# Questions and Answers on a Nanobody for a Campylobacterota Polymerase Beta Nucleotidyltransferase Domain-Containing Protein

Target: polymerase beta nucleotidyltransferase domain-containing protein, from Campylobacterota

Target sequence: MRLQRSEIDIIKSTLHEIIDDAKIFLFGSRTDDTKKGGDIDLFVQTRKSITLKDELKILSRMELRGIGRKIDLIIQTPQTPPQKLFETILKEGILL

Starting nanobody, the first running best: EVQLVESGGGLVQAGGSLRLSCVASGITSIFILMAWYRQPPGNERDWVATISRYGIDYADSVKGRFTVSRDNAKNTLYLQMNSLEPEDTATYYCWDHLHRIWGQGTLVTVSS

A model of the two together, with the target as the first chain:
Amino acid sequence: MRLQRSEIDIIKSTLHEIIDDAKIFLFGSRTDDTKKGGDIDLFVQTRKSITLKDELKILSRMELRGIGRKIDLIIQTPQTPPQKLFETILKEGILL
Amino acid sequence: EVQLVESGGGLVQAGGSLRLSCVASGITSIFILMAWYRQPPGNERDWVATISRYGIDYADSVKGRFTVSRDNAKNTLYLQMNSLEPEDTATYYCWDHLHRIWGQGTLVTVSS
């Protein structure tokens, strides 16, 4: 999956407005070649508590600022239940 | 308003099985990331399993014996527990990460 520079800039600036310590990873490095998925899969690591309202605000701002593709956003906080995928993303995801 | 209610706990002999349910009410809504935890008597709450659209993961101590599933039409998360052992005795809780809420818990007691 490839992001345009403008998309990267929007994603980083928008996330950092609400989650100033965000570490932002792009994942979903392999989409099924038989499916045309345009979704942007983002994994955000933070030490801050993030509410549903914050999450929706982030997504809404990204769309308003020009992200035309669907965004799947996972935010890992200290309270996030473990999942194997998160370890893989932290090791192999693309840090933005 | 979102509420989680666990049920299905009880007394079972070692080697037995139980199926727990976690019913979400007050939502029409999104099971983006859910988890099962358990708290053995006198101990901290331990992670059991996570389910999201990216898959299901289990703690090593329950892998192969416990299975998580969900029924989105019923807003219900299930935990199928097989080959139960006395160390599985605990109060079991479900967690909705999106809403940051716990259920009230359901007690499972496994006798030897």
């Amino acid at each position: 999956m490839r992001l345009q520079r403008s998309e990267i800039d929007i994603i980083k600036s928008t996330l950092h407005e609400i989650i100033d310590d965000a570490k932002i990873f792009l994942f979903g490095s392999r989409t099924d070649d038989t499916k045309k998925g345009g979704d942007i899969d983002l994994f955000v690591q933070t030490r801050k508590s993030i509410t549903l309202k914050d999450e929706l605000k982030i997504l809404s701002r990204m769309e308003l600022r020009g992200i035309g593709r669907k965004i799947d956003l996972i935010i890992q906080t200290p309270q996030t239940p473990p999942q194997k995928l998160f370890e893989t993303i932290l090791k192999e995801g693309i840090l933005l | 308003e979102v509420q989680l209610v666990e049920s299905g706990g009880g007394l079972v002999q070692a080697g037995g099985s139980l199926r727990l349910s976690c019913v979400a009410s007050g939502i029409t809504s999104i099971f983006i990331l859910m988890a099962w935890y358990r708290q053995p008597p006198g101990n901290e709450r331990d992670w059991v399993a996570t389910i999201s659209r990216y898959g299901i993961d289990y703690a090593d101590s329950v892998k192969g014996r416990f299975t998580v599933s969900r029924d989105n039409a019923k807003n219900t998360l299930y935990l199928q527990m097989n080959s139960l052992e006395p160390e599985d005795t605990a109060t079991y809780y479900c967690w909705d990460h999106l809403h940051r809420i716990w259920g009230q818990g359901t007690l499972v007691t496994v006798s030897s």

Every structure and every effect on binding described here was computed, never measured, so whether any of these designs really binds is unknown.

## 1. R100->H

Q: Is the R100->H variant, mutated in CDR3, worse at binding than the running best?

A: No, the two are predicted to be comparable, and the running best stays as it was. In the model, the side chain of R100 hydrogen-bonds to the backbone of the target's I50, in a loop. H100 keeps only a marginal contact there. Presumably that single hydrogen bond contributes little in this pose.

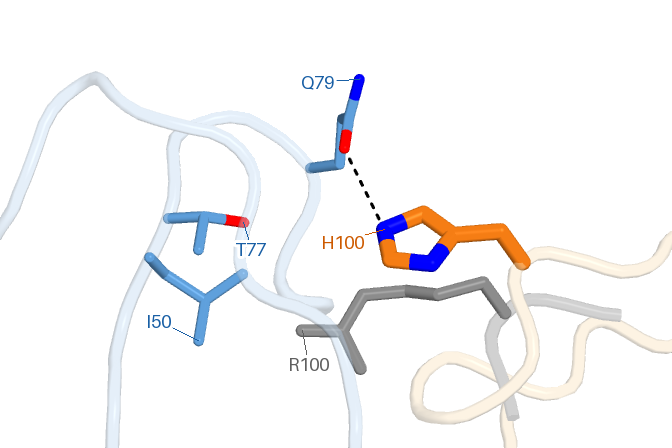
R100->H in close-up, with the old side chain in gray, the new one in orange and the target's I50, T77 and Q79 in blue. In every panel, a dashed line is a polar contact in that particular model; the text counts only contacts that most of the models share.

## 2. T50->L

Q: Assess whether the T50->L variant, mutated in CDR2, is likely to gain or lose affinity for the target.

A: Likely to lose affinity, and by a large margin in the prediction; the running best is kept. T50 packs on the target's P81 and Q83, and its side chain hydrogen-bonds to the backbone of P82. The variant has no reliable modelled pose, so its own contacts can't be read. A likely factor is that leucine, being nonpolar, cannot make that hydrogen bond.

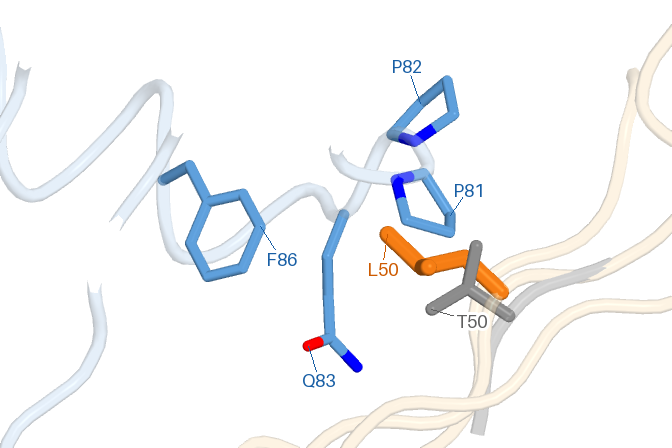
T50->L, with the variant laid onto the earlier design's pose, near the target's P81, P82, Q83 and F86.

## 3. R53->I, G55->Y, W95->Q and H99->R

Q: Evaluate R53->I and G55->Y in CDR2 together with W95->Q and H99->R in CDR3: better binder, worse binder, or equivalent?

A: Worse binder, by a wide predicted margin, so none of the four is carried forward. Before the change, R53 forms a salt bridge with the target's D72, the backbone of G55 hydrogen-bonds to Q83, W95 packs on P81, and H99 makes only slight contact with L52. The variant's placement is uncertain. Isoleucine has no charge to offer D72, which may contribute, but four simultaneous mutations leave the blame unassigned.

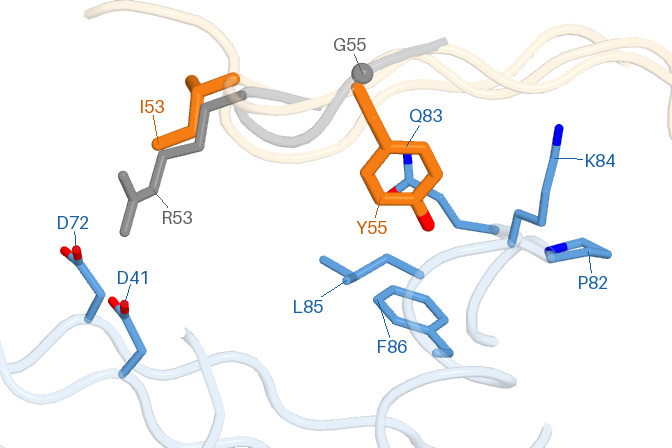
G55->Y and R53->I, with the variant laid onto the earlier design's pose, near the target's D41, D72, P82, Q83, K84, L85 and F86.

## 4. R53->K, Y54->F, D57->E and H97->K

Q: Is binding to the target enhanced by the variant with R53->K, Y54->F and D57->E in CDR2 and H97->K in CDR3?

A: No, it is predicted to be greatly diminished, and the running best stands. Three of these swaps look conservative: R53->K and D57->E keep their charge, and Y54->F keeps its ring. H97->K is more drastic, because H97 hydrogen-bonds to the target's T80 and packs on T80 and P81. The model gives no dependable pose for the variant, and the contacts don't show which mutation does the damage.

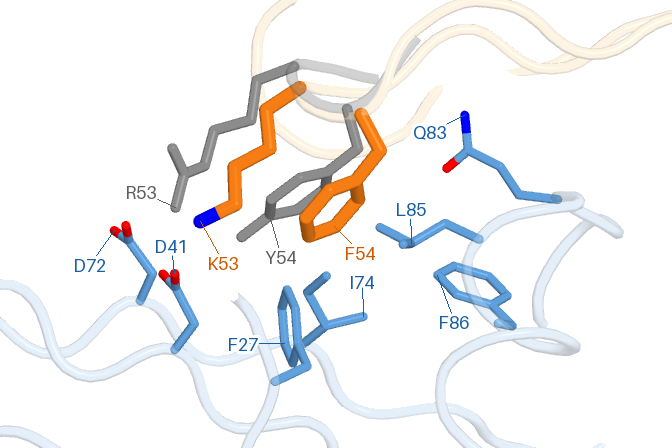
Y54->F and R53->K, with the variant laid onto the earlier design's pose, near the target's F27, D41, D72, I74, Q83, L85 and F86.

## 5. Y54->K

Q: Is the Y54->K variant, mutated in CDR2, a stronger binder?

A: No, it's predicted to be a much weaker binder, and Y54 stays. In the running best, Y54 packs on the target's F27, I74 and L85, a largely greasy patch. No trustworthy pose emerges for the variant. The plausible reason is that lysine swaps an aromatic ring for a flexible, charged chain, which suits such a patch poorly.

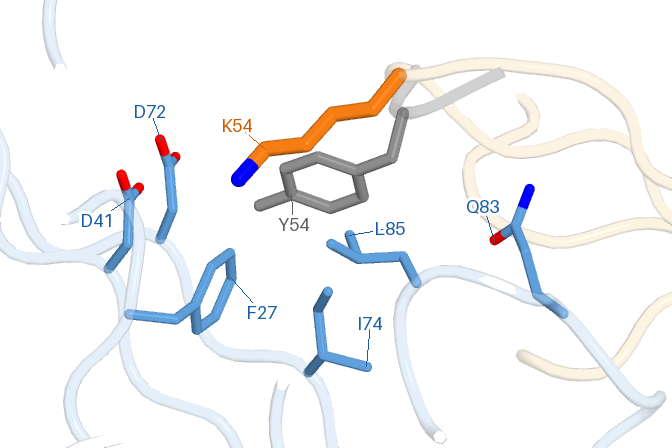
Y54->K, with the variant laid onto the earlier design's pose, near the target's F27, D41, D72, I74, Q83 and L85.

## 6. H99->N

Q: Does the H99->N variant, mutated in CDR3, weaken or strengthen the association of the binder with the target?

A: It does neither, according to the prediction, and the running best is unchanged. H99 sits at the edge of the interface, only just reaching the target's L52, in a helix. N99 does the same. With so little contact on either side of the swap, a neutral result is what one would expect.

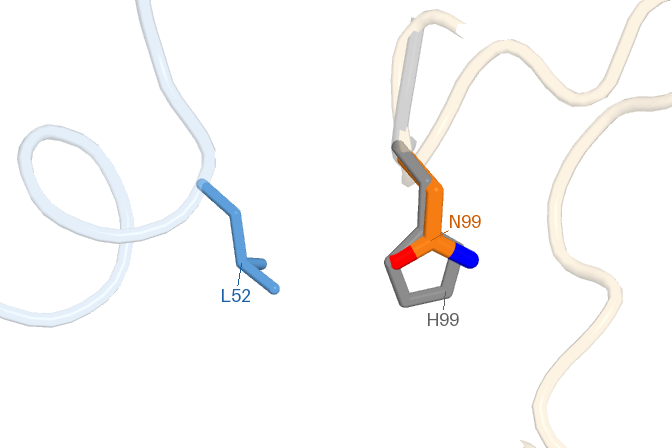
H99->N in close-up, with the target's L52.

## 7. G55->N

Q: Is the G55->N variant, mutated in CDR2, worse at binding than the running best?

A: Yes, it is predicted to be worse, so G55 is retained. Here the backbone of G55, not a side chain, hydrogen-bonds to the target's Q83. Asparagine also has a backbone, so the bond is not ruled out in principle, but the variant's pose is too uncertain to check. One inference is that any side chain at this position is hard to accommodate.

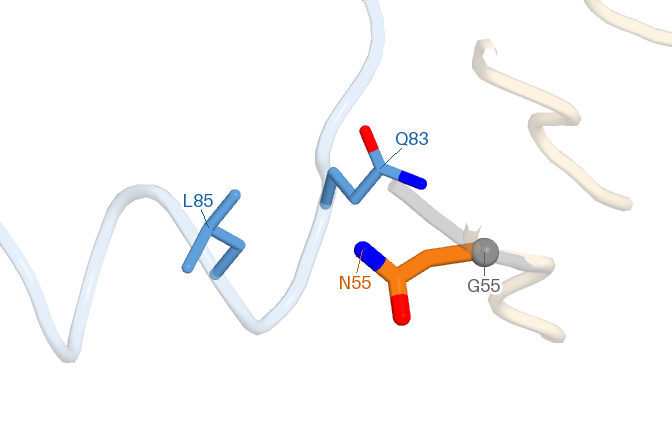
G55->N, with the variant laid onto the earlier design's pose, near the target's Q83 and L85.

## 8. T50->I

Q: Assess whether the T50->I variant, mutated in CDR2, is likely to gain or lose affinity for the target.

A: Likely to lose affinity, with a large predicted drop, and T50 remains. Isoleucine is close to threonine in shape but has no hydroxyl. It therefore cannot replace the side-chain hydrogen bond from T50 to the backbone of the target's P82. Leucine, the earlier nonpolar swap here, shares that lack, so polarity probably matters at this position, although the variant's pose is unresolved.

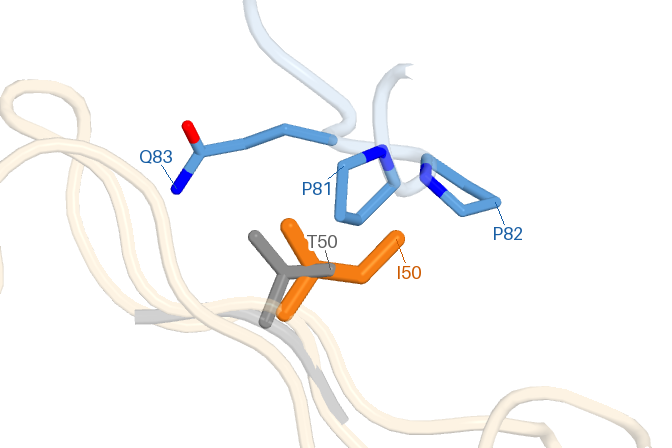
T50->I, with the variant laid onto the earlier design's pose, near the target's P81, P82 and Q83.

## 9. H97->I

Q: Evaluate H97->I, in CDR3: better binder, worse binder, or equivalent?

A: Worse binder, the prediction says, and H97 is kept. H97 hydrogen-bonds to the target's T80 and packs on T80 and P81, both in a loop. Isoleucine could still pack, but it cannot form a side-chain hydrogen bond, which is a reasonable explanation for the loss. The variant's own contacts are not modelled with confidence.

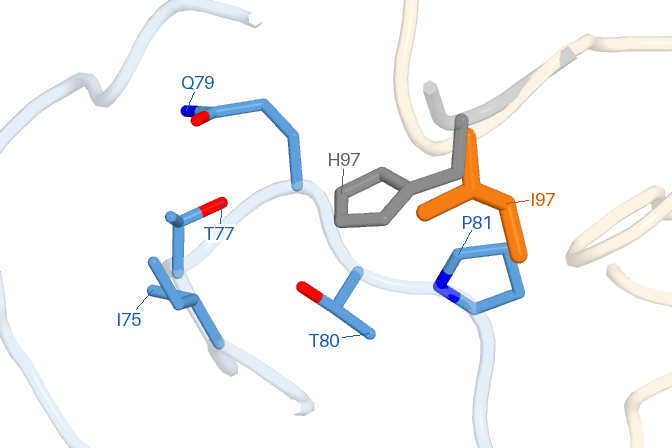
H97->I, with the variant laid onto the earlier design's pose, near the target's I75, T77, Q79, T80 and P81.

## 10. A35->S, Y54->L and L98->R

Q: Is binding to the target enhanced by the variant with A35->S in CDR1, Y54->L in CDR2 and L98->R in CDR3?

A: No, it is predicted to be strongly diminished, and the running best holds. A35 packs on the target's P81, Y54 on F27, I74 and L85, and L98 on L52. All three mutations touch nonpolar packing, and Y54->L removes an aromatic ring, a possible contributor. The variant has no settled pose, and the three effects cannot be separated.

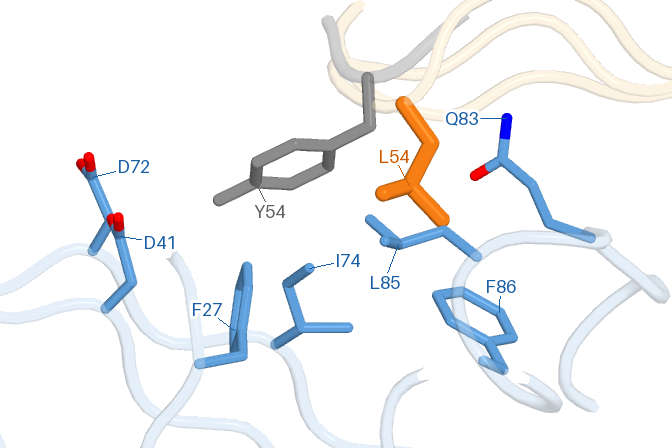
Y54->L, with the variant laid onto the earlier design's pose, near the target's F27, D41, D72, I74, Q83, L85 and F86.

## 11. I32->L, S52->N, Y54->W and H97->Y

Q: Is the variant with I32->L in CDR1, S52->N and Y54->W in CDR2 and H97->Y in CDR3 a stronger binder?

A: Yes, it is predicted to be stronger, and all four mutations enter the running best. The pose shifts. L32 now packs on the target's D72 and I74, where I32 had no steady contact. W54 packs on F27, D41, D72 and I74 and hydrogen-bonds to D41. Y97 leaves T80 and P81, packs on E55 and I74, and hydrogen-bonds to E55 and the backbone of I75. N52 gives up the S52 hydrogen bond to Q83. The larger, polar-tipped aromatics plausibly help, but the gain belongs to the group.

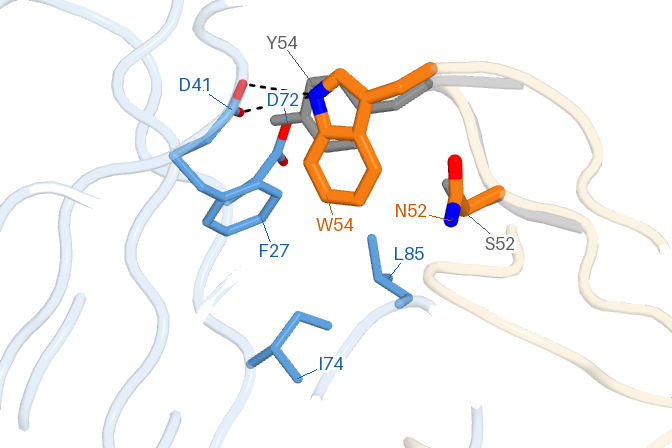
Y54->W and S52->N, with the old binder laid onto the new pose, near the target's F27, D41, D72, I74 and L85.

## 12. L32->I, W54->Y and Y97->F

Q: Does the variant with L32->I in CDR1, W54->Y in CDR2 and Y97->F in CDR3 weaken or strengthen the association of the binder with the target?

A: It weakens it greatly in the prediction, and the running best keeps L32, W54 and Y97. The first two mutations restore starting residues. Y97->F keeps the ring but drops the hydroxyl, so the side-chain hydrogen bonds to the target's E55 and the backbone of I75 cannot form. That may matter, though the three changes come together and the variant's pose is unclear.

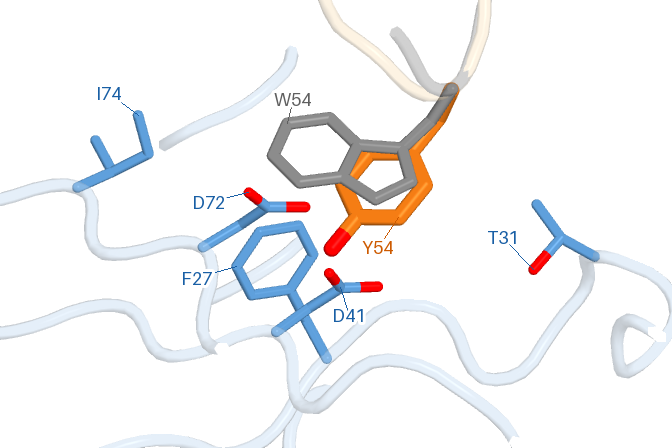
W54->Y, with the variant laid onto the earlier design's pose, near the target's F27, T31, D41, D72 and I74.

## 13. Y97->T

Q: Is the Y97->T variant, mutated in CDR3, worse at binding than the running best?

A: Yes, it is predicted to be far worse, and Y97 stays. This mutation stands alone, so the loss can be tied to this position. Threonine keeps a hydroxyl but loses the ring and much of the reach. The likely inference is that a hydroxyl alone cannot replace tyrosine's packing on the target's E55 and I74 or its hydrogen bonds to E55 and I75. The variant's pose is not reliable.

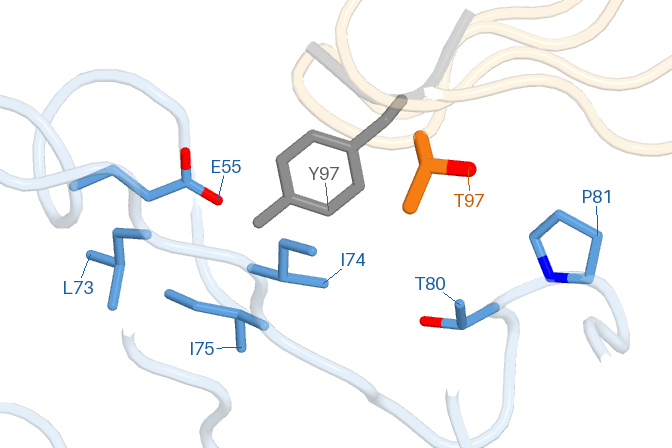
Y97->T in close-up, with the target's E55, L73, I74, I75, T80 and P81.

## 14. R53->K

Q: Assess whether the R53->K variant, mutated in CDR2, is likely to gain or lose affinity for the target.

A: Likely to gain affinity, by the prediction, and K53 joins the running best. R53 packs on the target's D72 and forms a salt bridge with it, while sitting near the like-charged K70. K53 keeps the packing and forms salt bridges with both D72 and D39. Both residues are positive, so charge alone doesn't separate them; the additional salt bridge is the plausible reason.

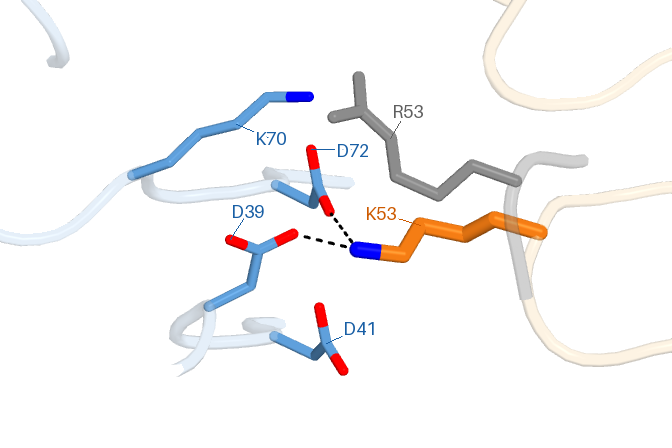
R53->K in close-up, with the target's D39, D41, K70 and D72.

## 15. L33->W, D57->L, W95->D and Y97->I

Q: Evaluate L33->W in CDR1, D57->L in CDR2, and W95->D and Y97->I in CDR3: better binder, worse binder, or equivalent?

A: Worse binder, by a large predicted margin, so nothing is carried forward. L33 packs on the target's Q83, D57 on K84, W95 on T80 and P81, and Y97 on I74 with hydrogen bonds to E55 and the backbone of I75. Isoleucine cannot make those side-chain hydrogen bonds, and aspartate is a poor stand-in for tryptophan's packing. Either may contribute, but the pose is uncertain and the shares are unknown.

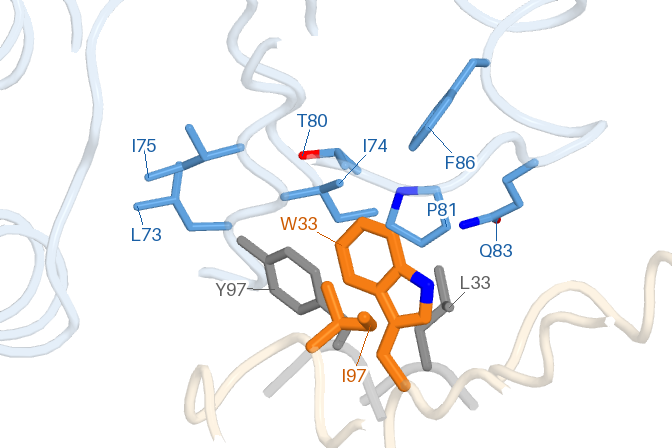
L33->W and Y97->I in close-up, with the target's L73, I74, I75, T80, P81, Q83 and F86.

## 16. K53->N, D57->F and Y97->V

Q: Is binding to the target enhanced by the variant with K53->N and D57->F in CDR2 and Y97->V in CDR3?

A: No, it is predicted to be sharply diminished, and the running best is unchanged. Asparagine is neutral, so it cannot form K53's salt bridges with the target's D39 and D72. Valine lacks both the ring and the hydroxyl of Y97. These losses are plausible causes, but they arrive together with D57->F, and no firm pose shows what replaces them.

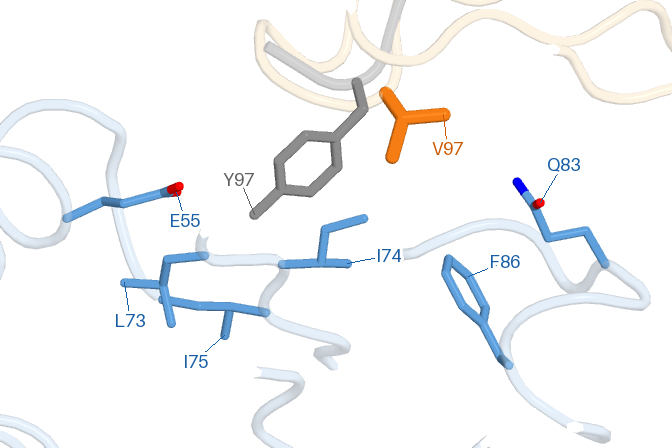
Y97->V, with the variant laid onto the earlier design's pose, near the target's E55, L73, I74, I75, Q83 and F86.

## 17. N52->F, K53->Y, W95->S and R100->N

Q: Is the variant with N52->F and K53->Y in CDR2 and W95->S and R100->N in CDR3 a stronger binder?

A: No, it's predicted to be a far weaker binder, and all four residues revert. N52 only grazes the target's L85, so little is at stake there. K53 bridges D39 and D72, R100 now forms a salt bridge with E55, and W95 packs on T80 and P81. Losing two positive charges opposite acidic residues probably hurts, though the group can't be untangled and its pose is unsure.

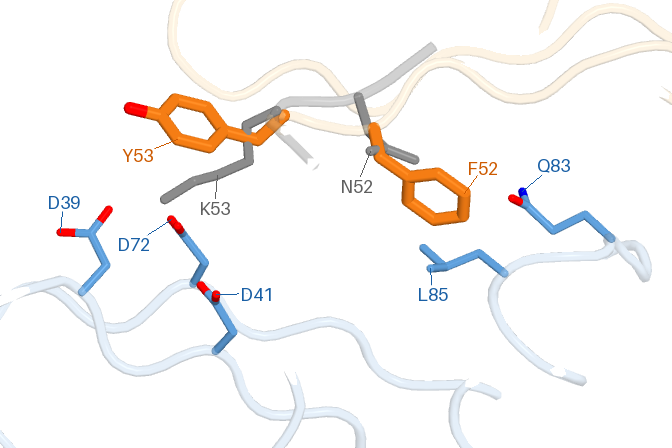
K53->Y and N52->F, with the variant laid onto the earlier design's pose, near the target's D39, D41, D72, Q83 and L85.

## 18. M34->Q, L98->R and H99->Y

Q: Does the variant with M34->Q in CDR1 and L98->R and H99->Y in CDR3 weaken or strengthen the association of the binder with the target?

A: It strengthens it, the prediction says, and all three mutations enter the running best. Position 34 has no steady target contact before or after, and position 98 only grazes the target's L52 either way. The visible change is Y99, which packs on L52 where H99 had no steady contact. Its larger aromatic ring is a plausible source of the gain, but no variant isolates it.

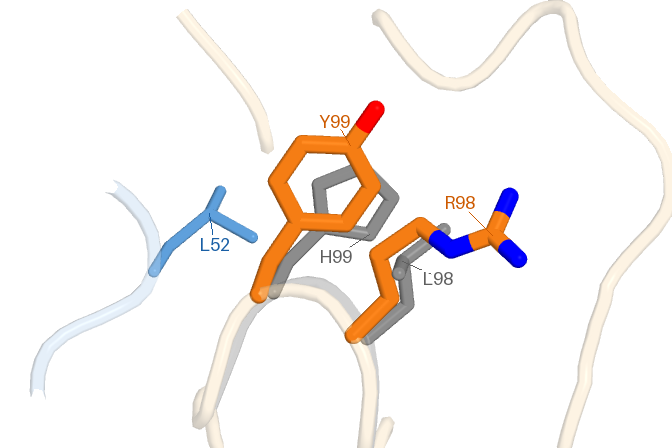
L98->R and H99->Y in close-up, with the target's L52.

## 19. L33->T, W54->G, Y97->L and R98->Q

Q: Is the variant with L33->T in CDR1, W54->G in CDR2, and Y97->L and R98->Q in CDR3 worse at binding than the running best?

A: Yes, it is predicted to be far worse, and the running best stands. T33 loses the packing on the target's Q83. G54 loses all of W54's contacts: F27, D41, D72, I74 and L85. L97 still packs on I74 but gives up E55 and the backbone of I75. Q98 remains marginal. Removing two large aromatics probably accounts for much of the drop, though the shares are unknown.

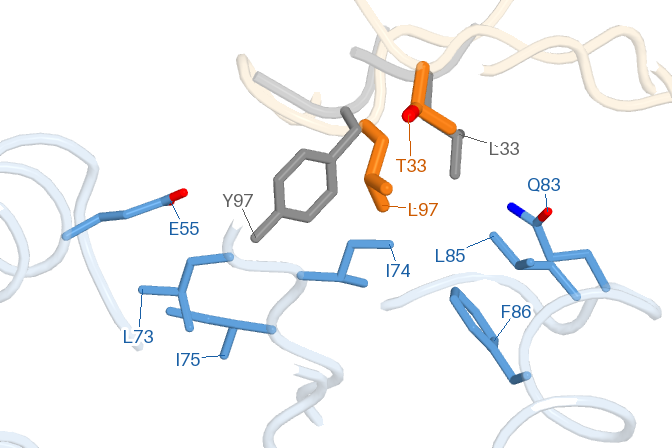
Y97->L and L33->T in close-up, with the target's E55, L73, I74, I75, Q83, L85 and F86.

## The overall best

The best design overall is the one from question 18, predicted to bind far better than the start. It carries I32->L, M34->Q, S52->N, R53->K, Y54->W, H97->Y, L98->R and H99->Y.

Final sequence: EVQLVESGGGLVQAGGSLRLSCVASGITSIFLLQAWYRQPPGNERDWVATINKWGIDYADSVKGRFTVSRDNAKNTLYLQMNSLEPEDTATYYCWDYRYRIWGQGTLVTVSS

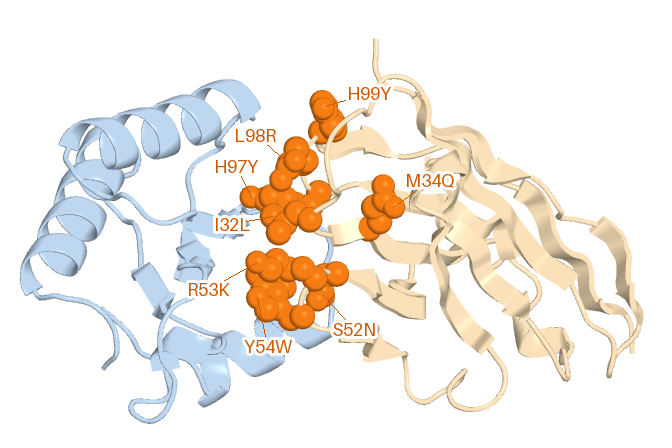
The whole final complex, with the target in pale blue, the binder in pale orange and the side chains that differ from the start as orange spheres.

## What this target wants from a binder

The predictions favor a large aromatic at position 54, against the target's F27, D41, D72, I74 and L85. Tryptophan serves in the best design, and lysine alone fails badly. At 97 they favor tyrosine, with both ring and hydroxyl, facing E55, I74 and I75. Threonine alone falls far short there, and F, I, V and L all appear in losing groups.

Position 53 should be positive, facing D39, D41 and D72, with lysine preferred to arginine in the later pose. Neutral residues were tried there only in groups. Position 50 favors threonine over nonpolar leucine or isoleucine, and position 55 favors glycine over asparagine.

Tyrosine at 99, packing on L52, looks useful but was never tested alone. L33, W95 and D57 also touch the target, and their replacements lost only in company, so their individual worth stays open. So does that of R100, which pairs with E55 in the final model, although histidine was tolerated there in the starting pose.

What to avoid, on these predictions, is trading hydrogen-bonding side chains for purely greasy ones at 50 and 97, or giving up the aromatic at 54.